The binder covers a mostly helical surface of its target, a bAvd-like domain-containing protein. Nonpolar and aromatic side chains lie there among lysines, arginines and a few acidic residues.

The target sequence is: MAVDSESNLDKKFIQTMKLLNIYLNHFPSHEKHGLALKIRQTAYDMYDYIVEAQKRYHKKTTLTNLDIKHEQLRMQVRLAFELSYFGHPKTEKMSVQKLNAKRYLVISASIDEIGKIIGGWIKSLKQ

The starting design, a 63-residue minibinder, is: MSIFAGLVAATRIVVSELRKSKEPPSPDNRDVLRVAADMLIEAIEEDPSERYLRALRAVRSLL

Folding the sequences together gives this model.
């Protein structure tokens, strides 16, 4: 049912935000008002669109905007990975590169799950 | 190409680092490898690139 999809999206988004905020705290201080802020703003814009889509009778434009913001989030997170912004290891056993690659794969999977739910919601409304 | 380029790079780093270890991947690292494989399958469905296929084979070699 459509209720289950909306509930799953809200739950997955909150889970993703919890992890994303942890990773954003590892960004260098000069990015606090740069890419880290941009990523947080993109994610918060997504949540606004999720809430808006729940309230609107005609949802197609809102869900299209949500889908665009989701793609922007994916690419901003990919950029953070390429810049090695996901932090430094505590031990010599793990390289900076491995830590950033692992964190990127984990957060990317979480963001990808949100994308699948958005896509399912859009498909469910094309009737 | 662009949105999956980070996926291949990250996957290669994880695979390379795990291959340097003489121990089998931990359950956590195996979960990361499964995540990478799933996303690579998605990428291949959109663009059957040799880069993605090689990365997927490398991941599967450790699973």
């Amino acid at each position: 049912m459509a209720v289950d999809s909306e509930s799953n999206l809200d739950k997955k988004f909150i889970q993703t935000m919890k992890l994303l905020n942890i990773y954003l705290n590892h960004f260098p201080s000069h990015e606090k008002h740069g890419l880290a802020l941009k990523i947080r703003q993109t994610a918060y814009d997504m949540y606004d669109y999720i809430v808006e889509a729940q309230k609107r009778y005609h949802k197609k434009t809102t869900l299209t905007n949500l889908d665009i913001k989701h793609e922007q989030l994916r690419m901003q997170v990919r950029l953070a990975f390429e810049l090695s912004y996901f932090g430094h290891p505590k031990t010599e056993k793990m390289s900076v590169q491995k830590l950033n690659a692992k964190r990127y794969l984990v957060i990317s999977a979480s963001i990808d799950e949100i994308g699948k739910i958005i896509g399912g919601w859009i498909k469910s409304l094309k009737q | 190409m662009s949105i999956f380029a980070g996926l291949v790079a990250a996957t290669r780093i994880v695979v390379s680092e795990l291959r340097k270890s003489k121990e089998p991947p931990s359950p956590d690292n195996r979960d990361v490898l499964r995540v990478a494989a799933d996303m690579l399958i998605e990428a291949i469905e959109e663009d059957p690139s040799e880069r993605y296929l090689r990365a997927l084979r490398a991941v599967r070699s450790l699973l």

All structures and binding effects described here are computed predictions, and none has been measured. Each design makes one edit to the current lead, the best design so far, which at first is the starting sequence.

## Tryptophan at position 6

G6 sits in a binder loop, just grazing the target's R78, F81, E82 and Y104. What happens when G6W puts the largest residue in place of the smallest?

The design is far inferior by the score, and the edit is dropped. No reliable bound arrangement emerges. Glycine probably lets the loop lie close to the target, leaving too little room for an indole ring.

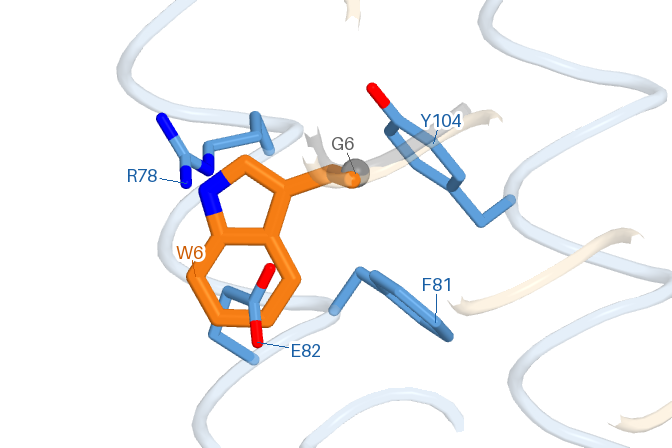
G6W is laid onto the earlier pose beside target R78, F81, E82 and Y104, with the old residue gray, the new one orange and target residues blue. Only one of the repeated predictions is pictured each time, with dashes for its possible hydrogen bonds; the description keeps to bonds found in a majority of the models.

## Methionine at position 11

T11, in the binder's first helix, makes only faint contact with the target's L105. How does T11M, with its longer nonpolar side chain, compare?

It is predicted to destabilize the complex greatly, so threonine stays. The binder can no longer be placed with confidence. Methionine often pairs well with leucine, but there may be no space for its extra length here.

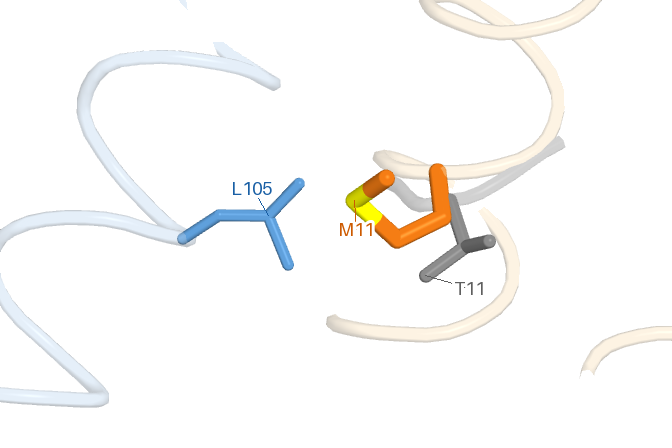
T11M is overlaid on the earlier pose next to target L105.

## Glutamine at position 42

In the binder's second helix, E42 forms a salt bridge with the target's K116 while lying near the negative charge of its D112. What does neutralizing it with E42Q do?

The score is about the same, and the current lead stands. Q42 only brushes those two residues, while the binder's E17 gains a hydrogen bond to the target's S95. Losing an attraction and a repulsion together may leave little net effect.

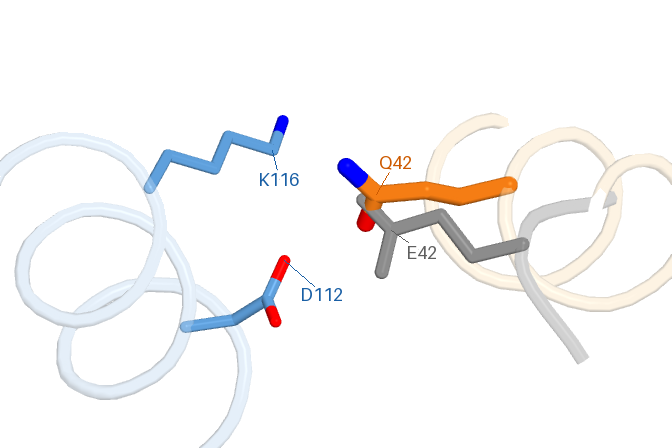
E42Q is shown with target D112 and K116.

## Arginine at position 3

The binder's loop residue I3 rests against the target's E71 and R74. How does the complex respond to the positive charge of I3R?

The edit is predicted to stabilize it, and this design becomes the current lead. R3 still lies against R74, despite their like charges, and forms a salt bridge with the target's D112. The binder's A5 also gains a backbone hydrogen bond to the target's Y104. These gains plausibly outweigh the repulsion.

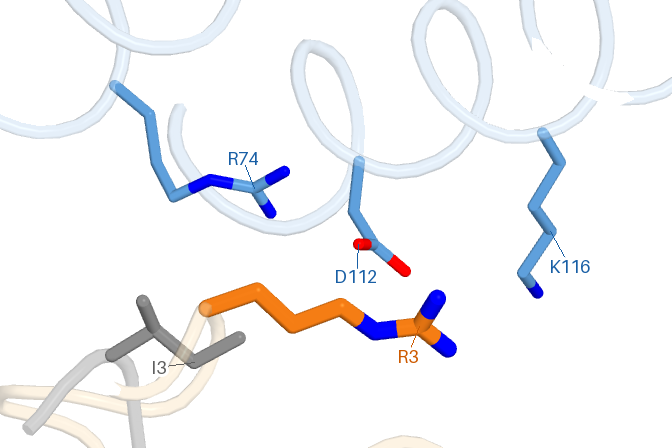
I3R appears with target R74, D112 and K116, the old binder laid onto the new pose.

## Arginine at position 36

A36, in the binder's second helix, sits against the target's L105. What does arginine do here, in A36R?

By the score, this design is far inferior to the current lead and is set aside. The prediction yields no dependable binding mode. A long, charged side chain probably fits poorly where a methyl group meets a leucine.

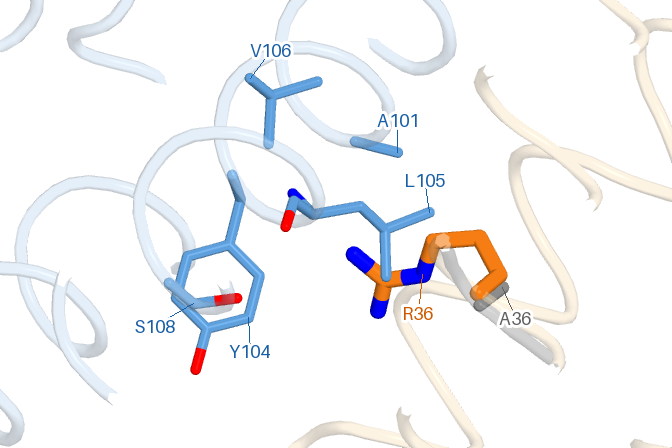
A36R is laid onto the earlier pose among target A101, Y104, L105, V106 and S108.

## Glycine at position 3

The binder's R3 leans on the target's R74 and pairs with its D112. What follows when R3G removes the side chain altogether?

The design is inferior by the score, so arginine remains. G3 makes a backbone hydrogen bond to the target's E71, and binder M39 gains contact with target S108, but binder M1 leaves target M75. The new contacts apparently cannot replace arginine's salt bridge and packing.

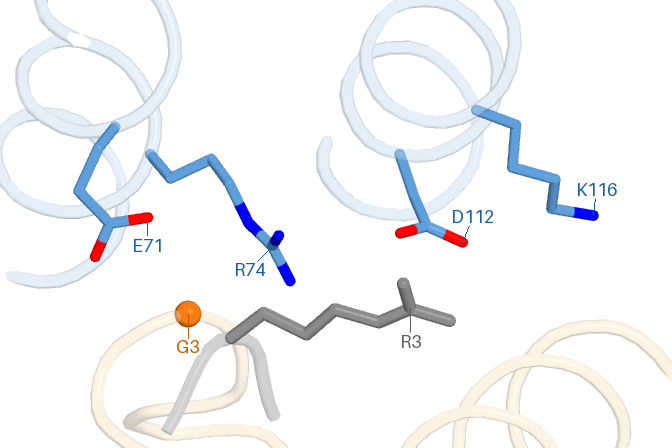
R3G is shown with target E71, R74, D112 and K116.

## Asparagine at position 3

R3N puts a short, neutral amide where the binder's arginine touches the target's R74 and D112. How does this polar substitute fare?

A large destabilization of the complex is predicted, and the edit is not kept. N3 contacts the target's R74 and M75 but has no salt bridge. The binder also loses M1's contact with target M75 and A5's hydrogen bond to target Y104. These losses probably dominate, although binder E42 is no longer near the like charge of D112.

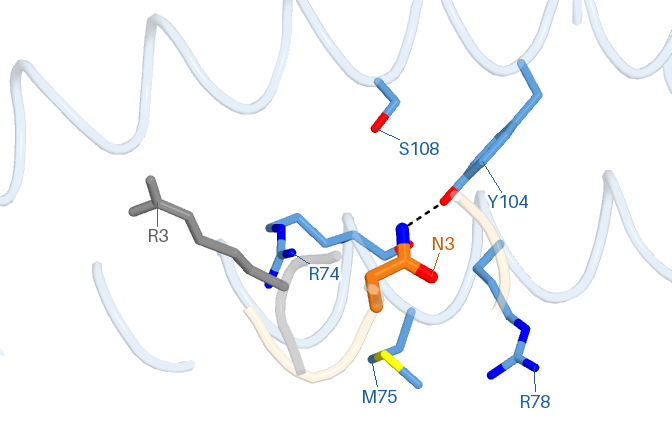
R3N appears with target R74, M75, R78, Y104 and S108, the old binder laid onto the new pose.

## Proline at position 10

A10, in the binder's first helix, nestles among the target's F81, A101, Y104 and L105. What is the effect of A10P, another compact nonpolar residue?

The design is far inferior by the score, and alanine stays. P10 touches the same residues, though the binder's A5 loses its hydrogen bond to Y104. The likely trouble lies in the backbone, since proline lacks the amide hydrogen that helps hold a helix together.

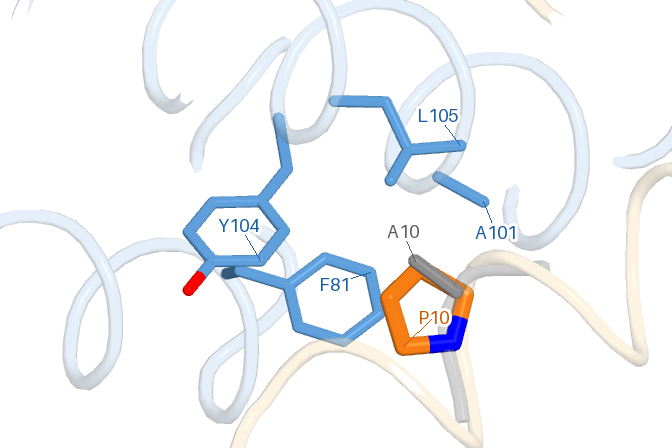
A10P is shown among target F81, A101, Y104 and L105.

## Aspartate at position 42

The binder's E42 pairs with the target's K116 and sits near its D112. Does it matter if E42D shortens the side chain while keeping the charge?

Predicted stability is essentially unchanged, so the current lead keeps glutamate. D42 holds the salt bridge and is no longer close to D112. Together with E42Q, this suggests that the charge contacts here have little net influence.

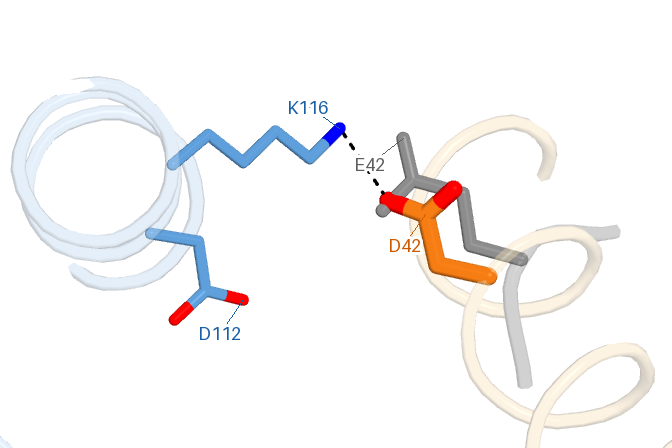
E42D is drawn beside target D112 and K116.

## Proline at position 6

In the current lead, G6 lightly touches the target's R78, F81 and Y104. What comes of stiffening this loop with G6P?

The edit is predicted to destabilize the complex severely and is discarded. P6 sits more fully against those residues, but binder M1 loses target M75, and binder A5 loses its hydrogen bond to Y104. As with tryptophan, the loop may need the close approach or backbone freedom that glycine allows.

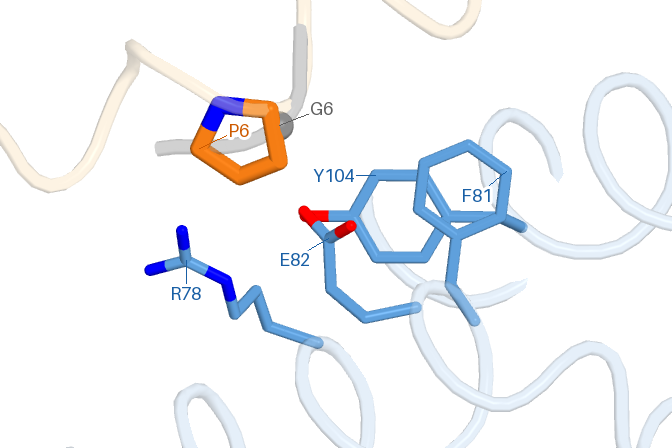
G6P is shown with target R78, F81, E82 and Y104.

## Phenylalanine at position 10

The binder's A10 contacts the target's aromatic F81 and Y104, along with its A101 and L105. How does A10F, which adds another ring, turn out?

It is far inferior by the score, leaving the current lead in place. No trustworthy complex is predicted. Alanine may already fill the available space, so that a ring would push the helix away.

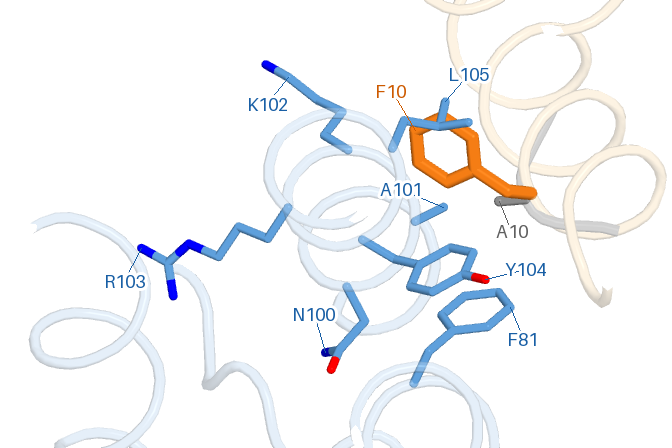
A10F is laid onto the earlier pose near target residues including F81, A101, Y104 and L105.

## Valine at position 10

A10V adds only two carbons where the binder meets the target's F81, A101, Y104 and L105. What does this smaller step do?

It too is predicted to destabilize the complex greatly, and it is dropped. The binder's placement is again uncertain. Valine branches next to the backbone and favors helices less than alanine does, so both crowding and helix strain could contribute.

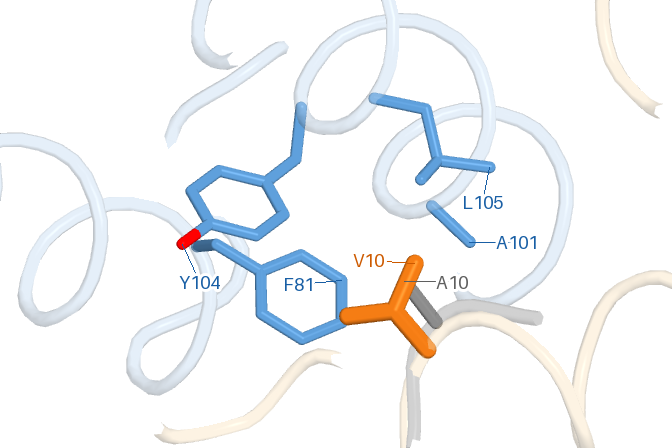
A10V is drawn with target F81, A101, Y104 and L105.

## Isoleucine at position 35

V35, in the binder's second helix, skims the target's L105 and A109. What difference does the one extra carbon of V35I make?

The design is superior by the score and becomes the current lead, carrying I3R and V35I. I35 now reaches the target's V106 too, though its contacts all stay light. Elsewhere, binder S2 gains a hydrogen bond to target E71, binder A5 replaces M1 against target M75, and binder R3 nears the like charge of target K116. A subtle reseating may be responsible, as the local contacts explain little.

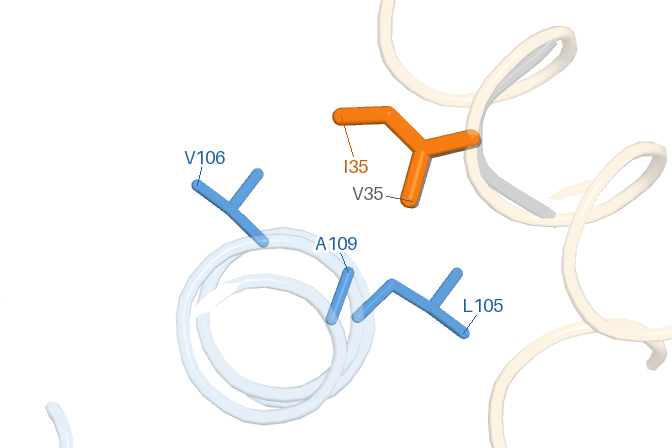
V35I is shown beside target L105, V106 and A109.

## Asparagine at position 3, with I35

The binder's R3 now lies against the target's R74 and D112, with a backbone hydrogen bond to the first and a salt bridge to the second. It is also near positive charge on both R74 and K116 of the target. How does R3N fare in this setting?

The design is far inferior by the score, and R3 is retained. This time no convincing bound arrangement appears. Arginine's reach to D112 seems to be worth more than relief from the nearby positive charges.

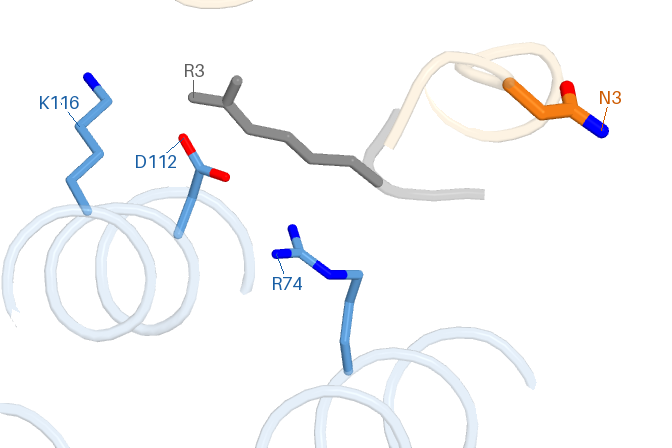
R3N is overlaid on the earlier pose with target R74, D112 and K116.

## Arginine at position 39

M39, in the binder's second helix, rests on the target's A109. What happens when M39R makes this nonpolar position charged?

The edit is predicted to stabilize the complex and joins I3R and V35I in the current lead. R39 keeps the A109 contact, hydrogen bonds to the target's S108, and lies against its D112 in a salt bridge. It also approaches the target's positive R74, whose charge is no longer close to that of binder R3, and binder A10 loses contact with target Y104. Arginine probably suits this spot because its stem packs like methionine while its tip adds polar bonds.

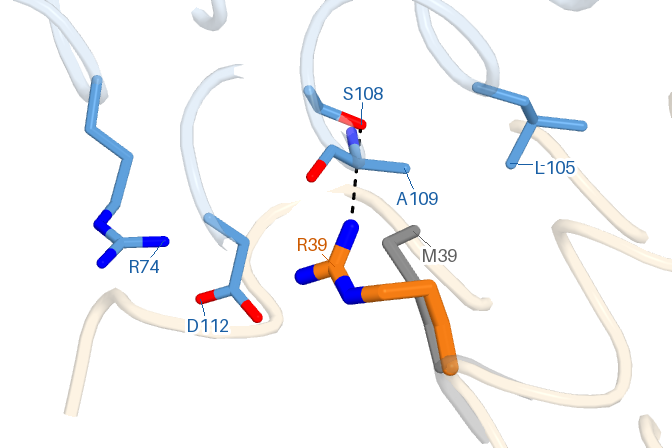
M39R is shown with target R74, L105, S108, A109 and D112.

## Glycine at position 28

D28, in the binder's second helix, forms a salt bridge with the target's K102. What is the result of removing its side chain with D28G?

The two designs are about level by the score, so the current lead is unchanged. G28 makes no lasting contact with the target. The bridge may contribute little, as is common when water competes for charged groups.

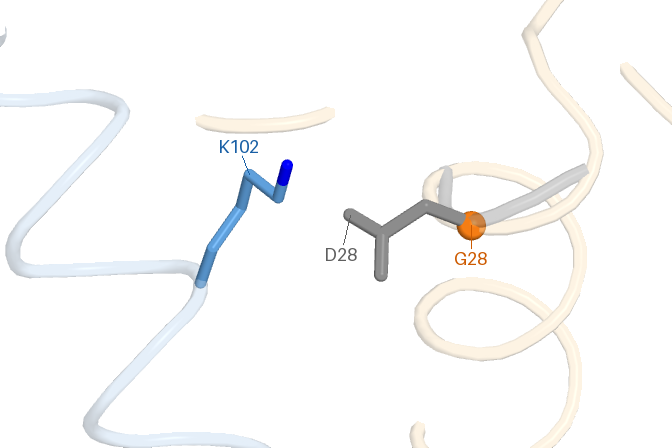
D28G is drawn next to target K102.

## Valine at position 10, with I35 and R39

The binder's A10 now touches the target's F81, A101 and L105, but no longer its Y104. How does A10V do in these surroundings?

It is far inferior by the score, and alanine is kept. V10 adds contact with Y104, and binder M1 regains target M75. However, binder R3 loses its packing and backbone hydrogen bond with target R74, and binder A5 leaves M75. The added bulk seems to unseat the neighboring loop.

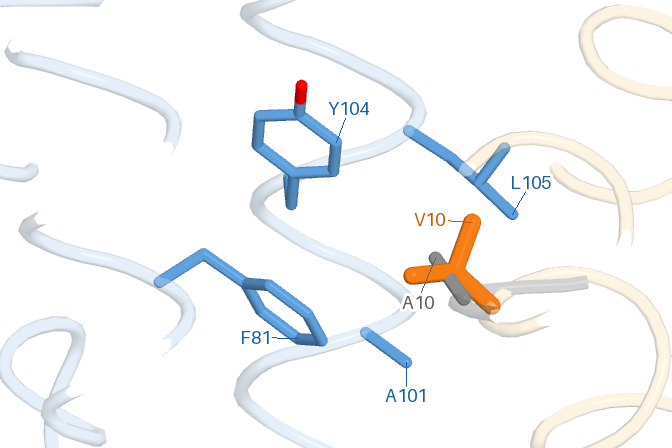
A10V is shown among target F81, A101, Y104 and L105.

## Serine at position 32

V32, in the binder's second helix, lies against the target's K102 and L105. What does a smaller, polar side chain do in V32S?

The edit is predicted to destabilize the complex, so valine stays. S32 keeps the K102 contact but loses L105, while binder I35 settles against target V106. The loss of nonpolar cover over L105 is the likely cost.

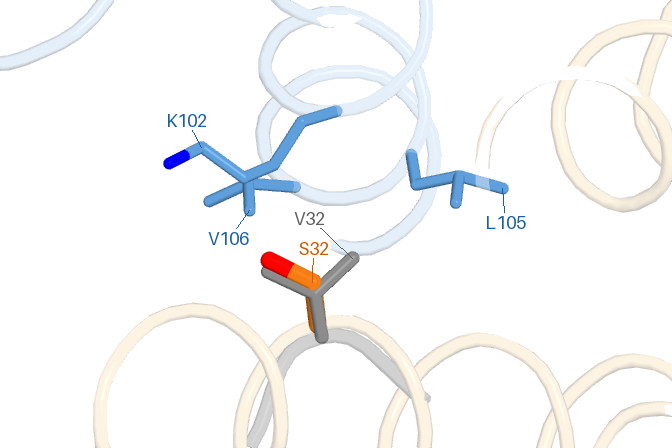
V32S is drawn with target K102, L105 and V106.

## What this target wants from a binder

The best design overall carries I3R, V35I and M39R. It is far superior to the start by the score, and its interface is predicted with confidence.

Its sequence is: MSRFAGLVAATRIVVSELRKSKEPPSPDNRDVLRIAADRLIEAIEEDPSERYLRALRAVRSLL

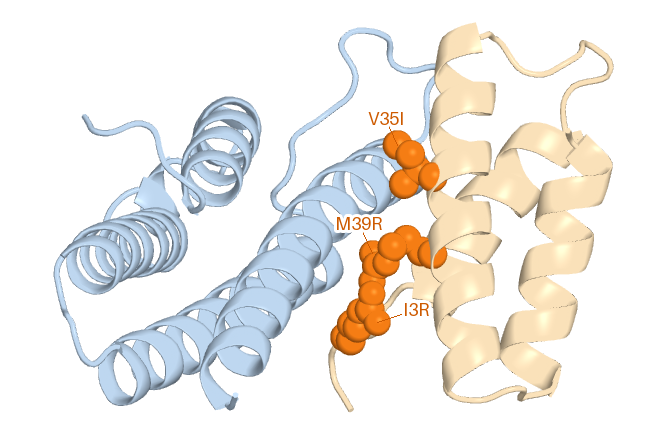
The whole final complex is shown with the target pale blue, the binder pale orange and the side chains that differ from the start as orange spheres.

The predictions favor a close nonpolar fit around the target's F81, A101 and L105. On the binder, that means alanine at positions 10 and 36, valine over serine at 32, and isoleucine over valine at 35. The binder's I13, V14, E17, L18 and N29 also line the interface, but no edit tests them.

They also favor arginine at binder positions 3 and 39, where a long side chain can lie along the surface and pair with the target's D112. In the binder's loop, glycine is preferred at position 6, beside the A5 backbone that bonds to the target's Y104. The salt bridges from binder positions 28 and 42 appear to matter little.

The predictions argue against added bulk at binder positions 6, 10, 11 and 36, proline at 6 or 10, and short residues at 3. A faint contact does not always mean there is room to grow, and new packing at one position can come with lost contacts elsewhere.